# Antibody mutations against a Deinococcus helix-turn-helix

The antibody Fv covers a short loop of a Deinococcus helix-turn-helix protein and parts of the nearby helices, a surface with exposed backbone, acidic side chains and a tyrosine. All structures and effects on binding here are computed, not measured.

Target: MTPEELSTLLQNELQKRGWTVDDLAEKAGVAYETARRATQAIGSISLPVTTKLLVAVDKRLTVQDLSRSEQAGAA

Starting design: VH: EVQLVESGGGLVQPGGSLRLSCAASGFTVSNYIIHWVRQAPGKGLEWVAYISADGDSTSYADSVKGRFTISADTSKNTAYLQMNSLRAEDTAVYYCARSTSGNGAAYAMDYWGQGTLVTVSS VL: DIQMTQSPSSLSASVGDRVTITCRASQSIYDDLAWYQQKPGKAPKLLIYSASSLQSGVPSRFSGSRSGTDFTLTISSLQPEDFATYYCQQDYRRPFTFGQGTKVEIK

The two are predicted to dock like this:
Amino acid sequence: MTPEELSTLLQNELQKRGWTVDDLAEKAGVAYETARRATQAIGSISLPVTTKLLVAVDKRLTVQDLSRSEQAGAA
Amino acid sequence: EVQLVESGGGLVQPGGSLRLSCAASGFTVSNYIIHWVRQAPGKGLEWVAYISADGDSTSYADSVKGRFTISADTSKNTAYLQMNSLRAEDTAVYYCARSTSGNGAAYAMDYWGQGTLVTVSS
Amino acid sequence: DIQMTQSPSSLSASVGDRVTITCRASQSIYDDLAWYQQKPGKAPKLLIYSASSLQSGVPSRFSGSRSGTDFTLTISSLQPEDFATYYCQQDYRRPFTFGQGTKVEIK
């Protein structure tokens, strides 16, 4: 998940739920500026903070195996 | 082209009711927060209410809470403001507006309708 | 509720002047402030969002800035079409309150 993908996901969830950035920060248990930067893809975001933000909007990170074409590109 | 058109304003007596409509085109109402904002004659802007894009969450200014109800009908791409127990101080031009999207400030209102006048008078 | 106090209430200016309008929030709102322009008989038009971001299609002579809870809208060189009333609005917390407006008139 890229910062831009996280930003788009969070913005869509705020619109759907009618949440302000402050609502997201409070629900996730993060500082306001942390939530704001995540919604705008500004700076780096730690994995624990990303997890808190996603849980706040009823999402979780999962992992998937690389496909054969993706493995070939990575080599 | 993004457009919002309000209708349903008019003259009503105190204690009466009106239902305002906000017909949207050029975007899908269920993808955006929709706001109502009013402006009394010769006065400034006052935020009134919004409805979440999924239609399940609403918020109201204290001055209208319990009297006004915002709703949306996705099949008609239209938002509504049901106004009950109207008072003289509700006299205003009522605008609907949508939130911005994709800019990080989900609550600035990038497109507005032209407004509909509600006059509450004996 | 967060109060937004605009100043001045009105001003007179000439074409070409640099115009500054201020808006003060009663508490921290971070950068969650928008500026709108409204001409008589028309709906408001968004100029600036997130304190300093220029809305698409708005002339670059408009700019916004923040210092703490003080916010400034600047018009670098006033044009005839800029004579209007300007409103700030905080979008940090409900209710999303507006300033009382600043009327910019031709001198």

Numbering is sequential along each chain. Binder residues are marked heavy or light; all others are the target's. Each trial is compared with the parent sequence, the best design so far.

## Heavy Ser52Gln + Ala53Leu

Heavy Ser52 packs on target Arg17, while heavy Ala53 touches Gln15 and shares a backbone hydrogen bond with it. Predicted affinity falls sharply. No reliable pose emerges, perhaps because larger side chains crowd this close approach.

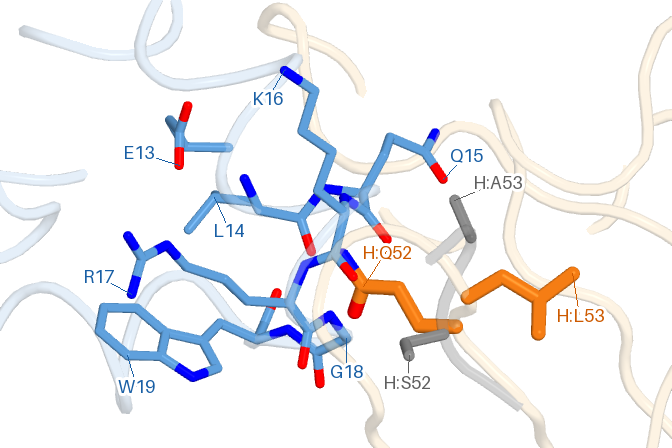
Heavy Ser52Gln + Ala53Leu overlaid on the parent pose near target Gln15 and Arg17, with old side chains gray, new ones orange and target residues blue. In every panel, a dashed line is a polar contact in that particular model; the text counts only contacts that most of the models share.

## Heavy Ser101Ala + light Arg93Val

Heavy Ser101 grazes target Gln15; light Arg93 forms a salt bridge with Asp22. The pair ranks lower. The alanine grazes Gln11, and the valine packs on Asp22 without pairing with its charge, the likelier cost.

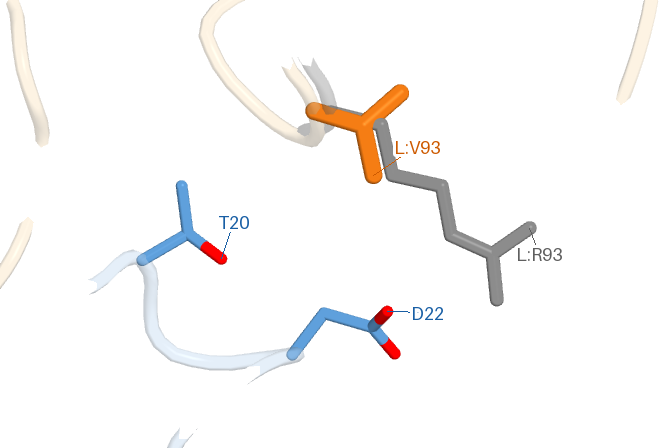
Light Arg93Val with target Thr20 and Asp22.

## Heavy Asp54Pro + light Arg94Glu

Heavy Asp54 bonds backbone to backbone with target Lys16. Light Arg94 binds Gly18's backbone and Asp23's carboxylate. Predicted binding is greatly reduced, and the pose becomes uncertain. Proline lacks a backbone NH and glutamate could repel Asp23, so either may be responsible.

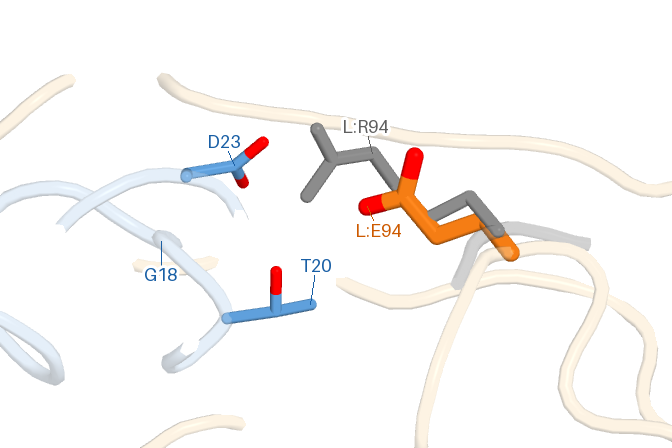
Light Arg94Glu with target Gly18, Thr20 and Asp23.

## Heavy Ala53Asn + light Arg93Asp

Heavy Ala53 lies against target Gln15, and light Arg93 pairs with Asp22. The combination is computed to be strongly unfavorable. It has no dependable pose; placing an acid opposite Asp22 is a plausible cause.

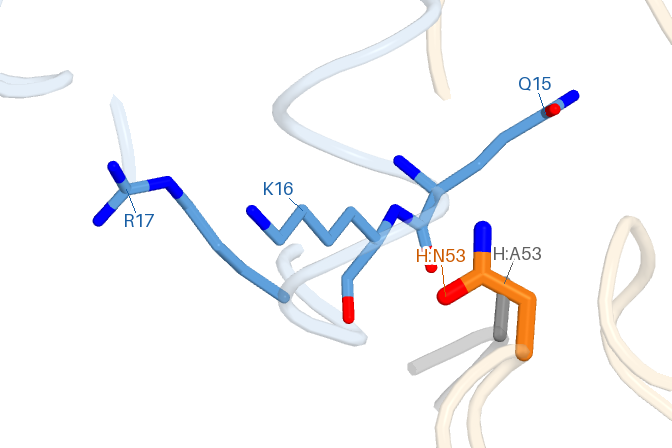
Heavy Ala53Asn with target Gln15, Lys16 and Arg17.

## Heavy Tyr50Arg + Thr100Ile

Heavy Tyr50 packs on target Gly18 and hydrogen-bonds to its backbone; heavy Thr100's backbone bonds to Gln15. Predicted affinity decreases steeply. The model cannot place the binder confidently, possibly because flexible arginine poorly replaces a flat ring against glycine.

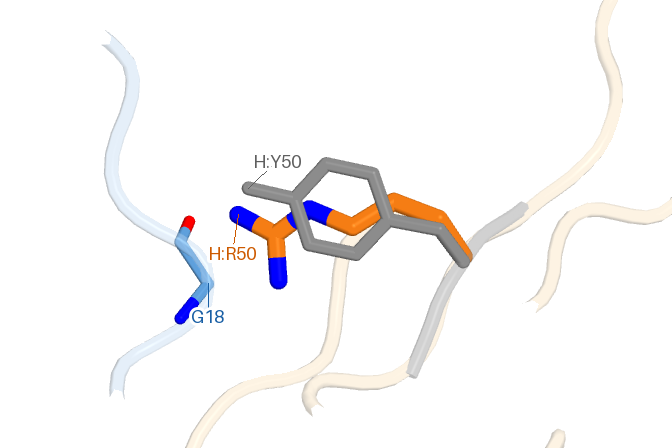
Heavy Tyr50Arg overlaid on the parent pose beside target Gly18.

## Heavy Tyr50Phe + light Phe96Tyr

Heavy Tyr50 bonds to target Gly18, and light Phe96 rests on Thr20. This variant ranks far lower. Both rings still pack, but the bond to Gly18 disappears. The missing hydroxyl probably matters, though the added one may also fit badly.

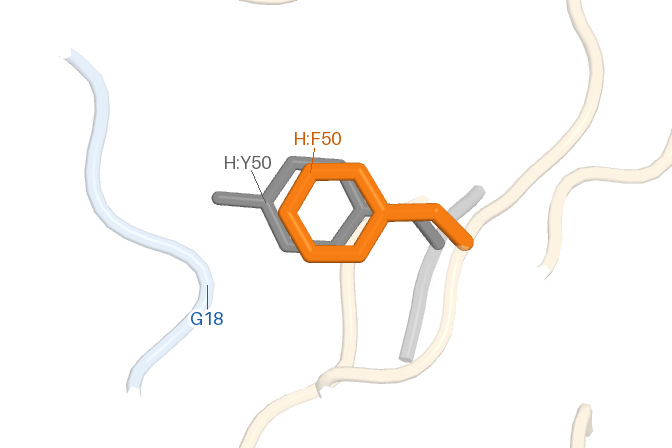
Heavy Tyr50Phe beside target Gly18.

## Heavy Tyr32Trp + Gly102Ala

Heavy Tyr32 brushes target Gln15, and heavy Gly102's backbone bonds to Gln11. Predicted binding is essentially unchanged. Both replacements make only glancing contact. The Gln11 bond goes, as do heavy Thr100's bond to Gln15 and heavy Ile33's packing on Gly18, suggesting some slack here.

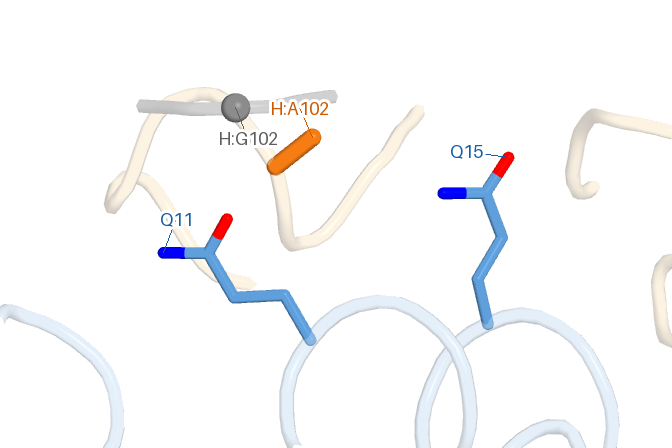
Heavy Gly102Ala with target Gln11 and Gln15.

## Heavy Ile33Gln + light Arg94Pro

Heavy Ile33 packs on target Gln15 and Gly18, its backbone bonding to Gln15; light Arg94 holds Gly18 and Asp23. Predicted affinity falls a long way, leaving no trustworthy pose. Losing nonpolar packing, losing the salt bridge or stiffening the loop could each contribute.

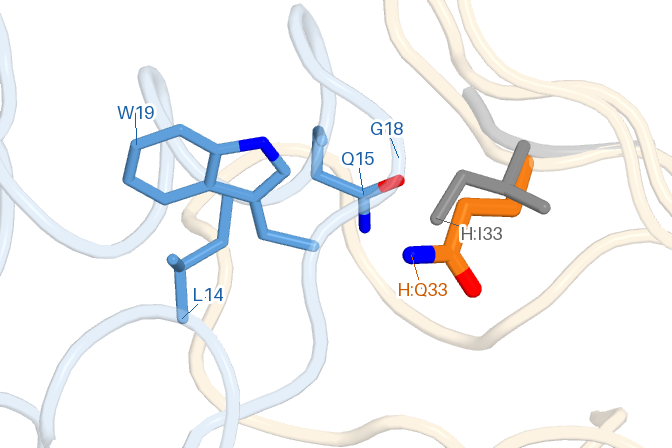
Heavy Ile33Gln overlaid on the parent pose near target Gln15 and Gly18.

## Light Asp31Gln + Arg94Tyr

Light Asp31 scarcely reaches target Arg36, while light Arg94 engages Gly18 and Asp23. Predicted binding is reduced. The glutamine packs on Arg36 and the tyrosine on Thr20, apparently too little to replace the arginine's polar contacts. Heavy Ile33 and Thr100 also lose their bonds to Gln15.

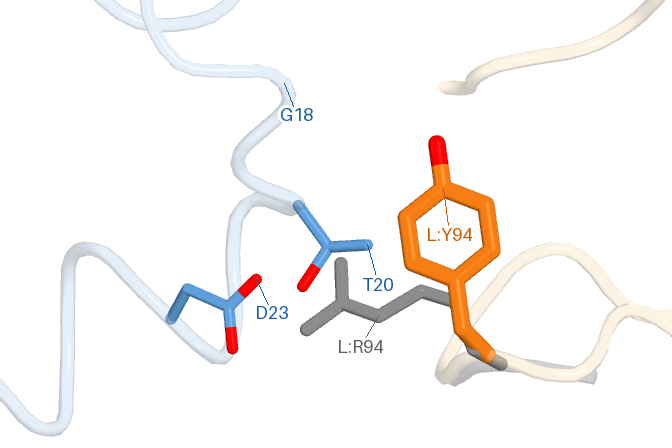
Light Arg94Tyr with target Gly18, Thr20 and Asp23.

## Heavy Thr100Ile + Tyr107Phe

Heavy Thr100's backbone bonds to target Gln15. Heavy Tyr107 packs on Trp19 and Thr20 and hydrogen-bonds to their backbone. Predicted affinity rises, and the pair enters the parent sequence.

The phenylalanine keeps the packing without those bonds, the isoleucine only skims Gln15, and light Arg94 loses its Gly18 bond. These contacts do not explain the gain, and neither mutation is isolated. Isoleucine's acceptability here does point to heavy Tyr50Arg as the cause of the earlier loss.

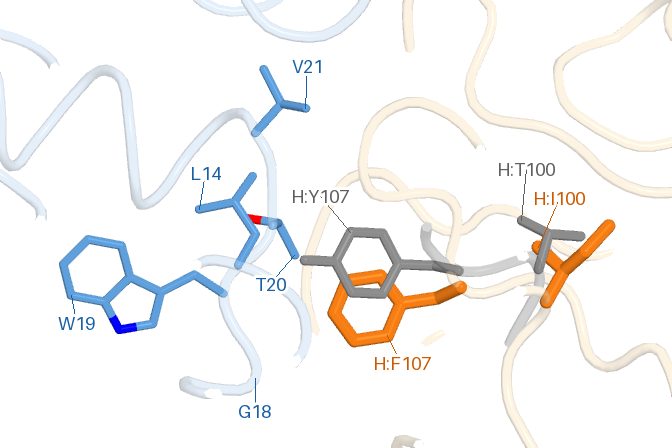
Heavy Thr100Ile + Tyr107Phe with target Gly18, Trp19 and Thr20.

## Heavy Asn31Asp + Ser99Asn

In the updated parent sequence, heavy Asn31 and Ser99 only brush target Gln15. Predicted affinity increases, and both mutations are carried forward. The new residues remain just as peripheral, while light Arg93 gains packing on Asp22. Any benefit may be indirect, perhaps through loop shape.

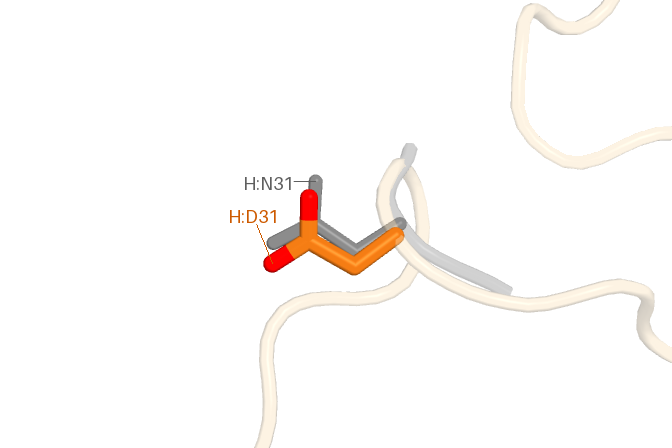
Heavy Asn31Asp, with no target residue close enough to draw.

## Light Arg93Pro + Arg94Lys

Light Arg93 and Arg94 form salt bridges with target Asp22 and Asp23, respectively. The change is computed to be unfavorable. Lysine preserves the Asp23 bridge, but proline makes no lasting contact, so releasing Asp22 is the likelier cost. Heavy Phe107 also loses packing on Gly18.

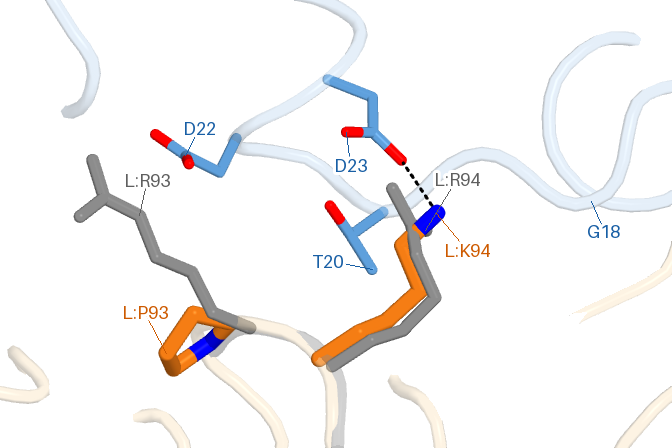
Light Arg93Pro + Arg94Lys with target Asp22 and Asp23.

## Heavy Ser52Glu + light Asp91Thr

Heavy Ser52 now bonds to target Lys16's backbone as well as packing on Arg17; light Asp91 has no consistent contact. The variant ranks much lower, with an unresolved pose. As with glutamine, a long side chain may not fit the serine's place, even with basic residues nearby.

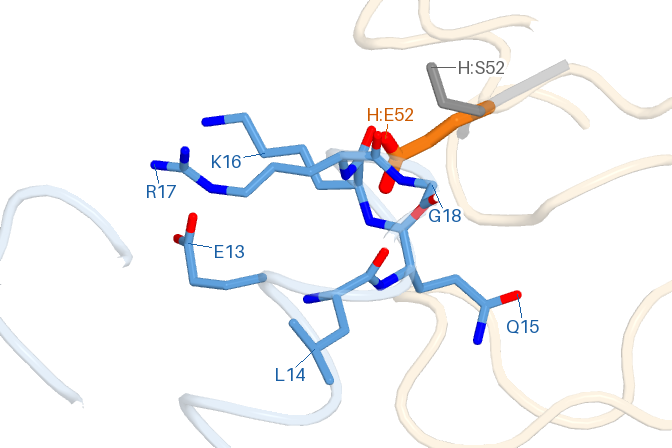
Heavy Ser52Glu overlaid on the parent pose near target Lys16 and Arg17.

## Heavy Ala53Asp + light Asp32Glu

Heavy Ala53 bonds backbone to backbone with target Gln15, and light Asp32 hydrogen-bonds to target Tyr32. Predicted affinity decreases. The glutamate keeps its bond and adds packing, while the aspartate bonds to Gln15 and packs on it and Lys16. Other hydrogen bonds appear, but the backbone pairing goes and heavy Ile33 and Ser52 lose contacts, suggesting a poorer fit.

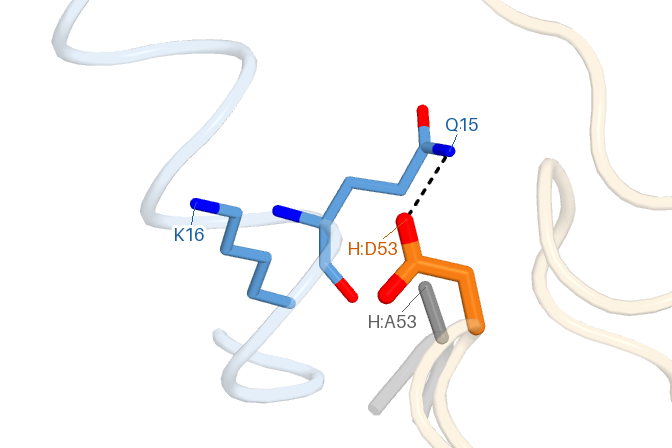
Heavy Ala53Asp with target Gln15 and Lys16.

## Light Tyr30Asn + Asp91Glu

Light Tyr30 covers target Tyr32 and Glu33; light Asp91 makes no regular contact. Predicted binding is reduced. The asparagine reaches only Tyr32, and the glutamate grazes Thr20. Losing the broad ring may be responsible, although packing on Gly18 and Asp22 also thins.

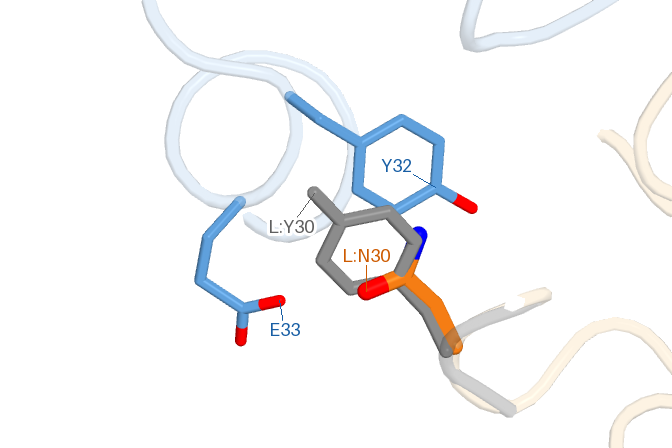
Light Tyr30Asn with target Tyr32 and Glu33.

## Light Arg93Asn + Arg94Gln

Light Arg93 and Arg94 pair with target Asp22 and Asp23. Predicted affinity falls markedly. Both amides barely reach the target and both salt bridges vanish, suggesting that polarity cannot substitute for charge and reach.

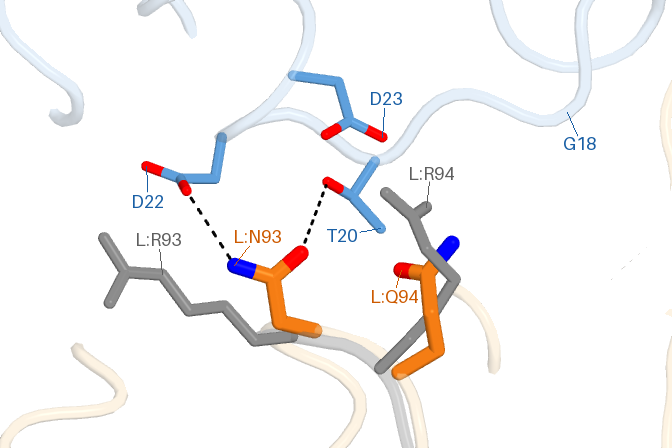
Light Arg93Asn + Arg94Gln with target Thr20, Asp22 and Asp23.

## The final design

The best design carries heavy Asn31Asp + Ser99Asn + Thr100Ile + Tyr107Phe. It ranks far higher than the start and has a confidently predicted interface.

Final sequence: VH: EVQLVESGGGLVQPGGSLRLSCAASGFTVSDYIIHWVRQAPGKGLEWVAYISADGDSTSYADSVKGRFTISADTSKNTAYLQMNSLRAEDTAVYYCARNISGNGAAFAMDYWGQGTLVTVSS VL: DIQMTQSPSSLSASVGDRVTITCRASQSIYDDLAWYQQKPGKAPKLLIYSASSLQSGVPSRFSGSRSGTDFTLTISSLQPEDFATYYCQQDYRRPFTFGQGTKVEIK

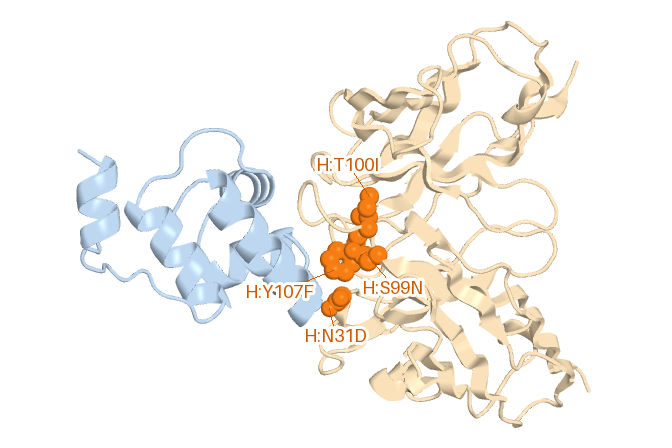
The final complex, with the target pale blue, the binder pale orange and mutated side chains as orange spheres.

## What the predictions favor

Because mutations come in pairs, preferences at single positions are inferences.

Target Asp22 and Asp23 favor long cationic partners at light 93 and 94. Every variant that removes either positive charge ranks lower.

Along target Gln15 to Gly18, the predictions favor close backbone contact: small residues at heavy 52 and 53, with heavy Asp54, nonpolar heavy Ile33 and the ring and hydroxyl of heavy Tyr50.

Aromatic rings cover much of the rest: heavy Phe107 on target Gly18 to Thr20, needing no hydroxyl, light Phe96 on Thr20, and light Tyr30 and Tyr92 on target Tyr32, which light Asp32 hydrogen-bonds.

The predictions argue against bulk at heavy 52 and 53, acids facing the aspartates, and prolines at contact positions. They leave more freedom at heavy 31, 32, 99, 100 and 102, around the edge of target Gln11 and Gln15.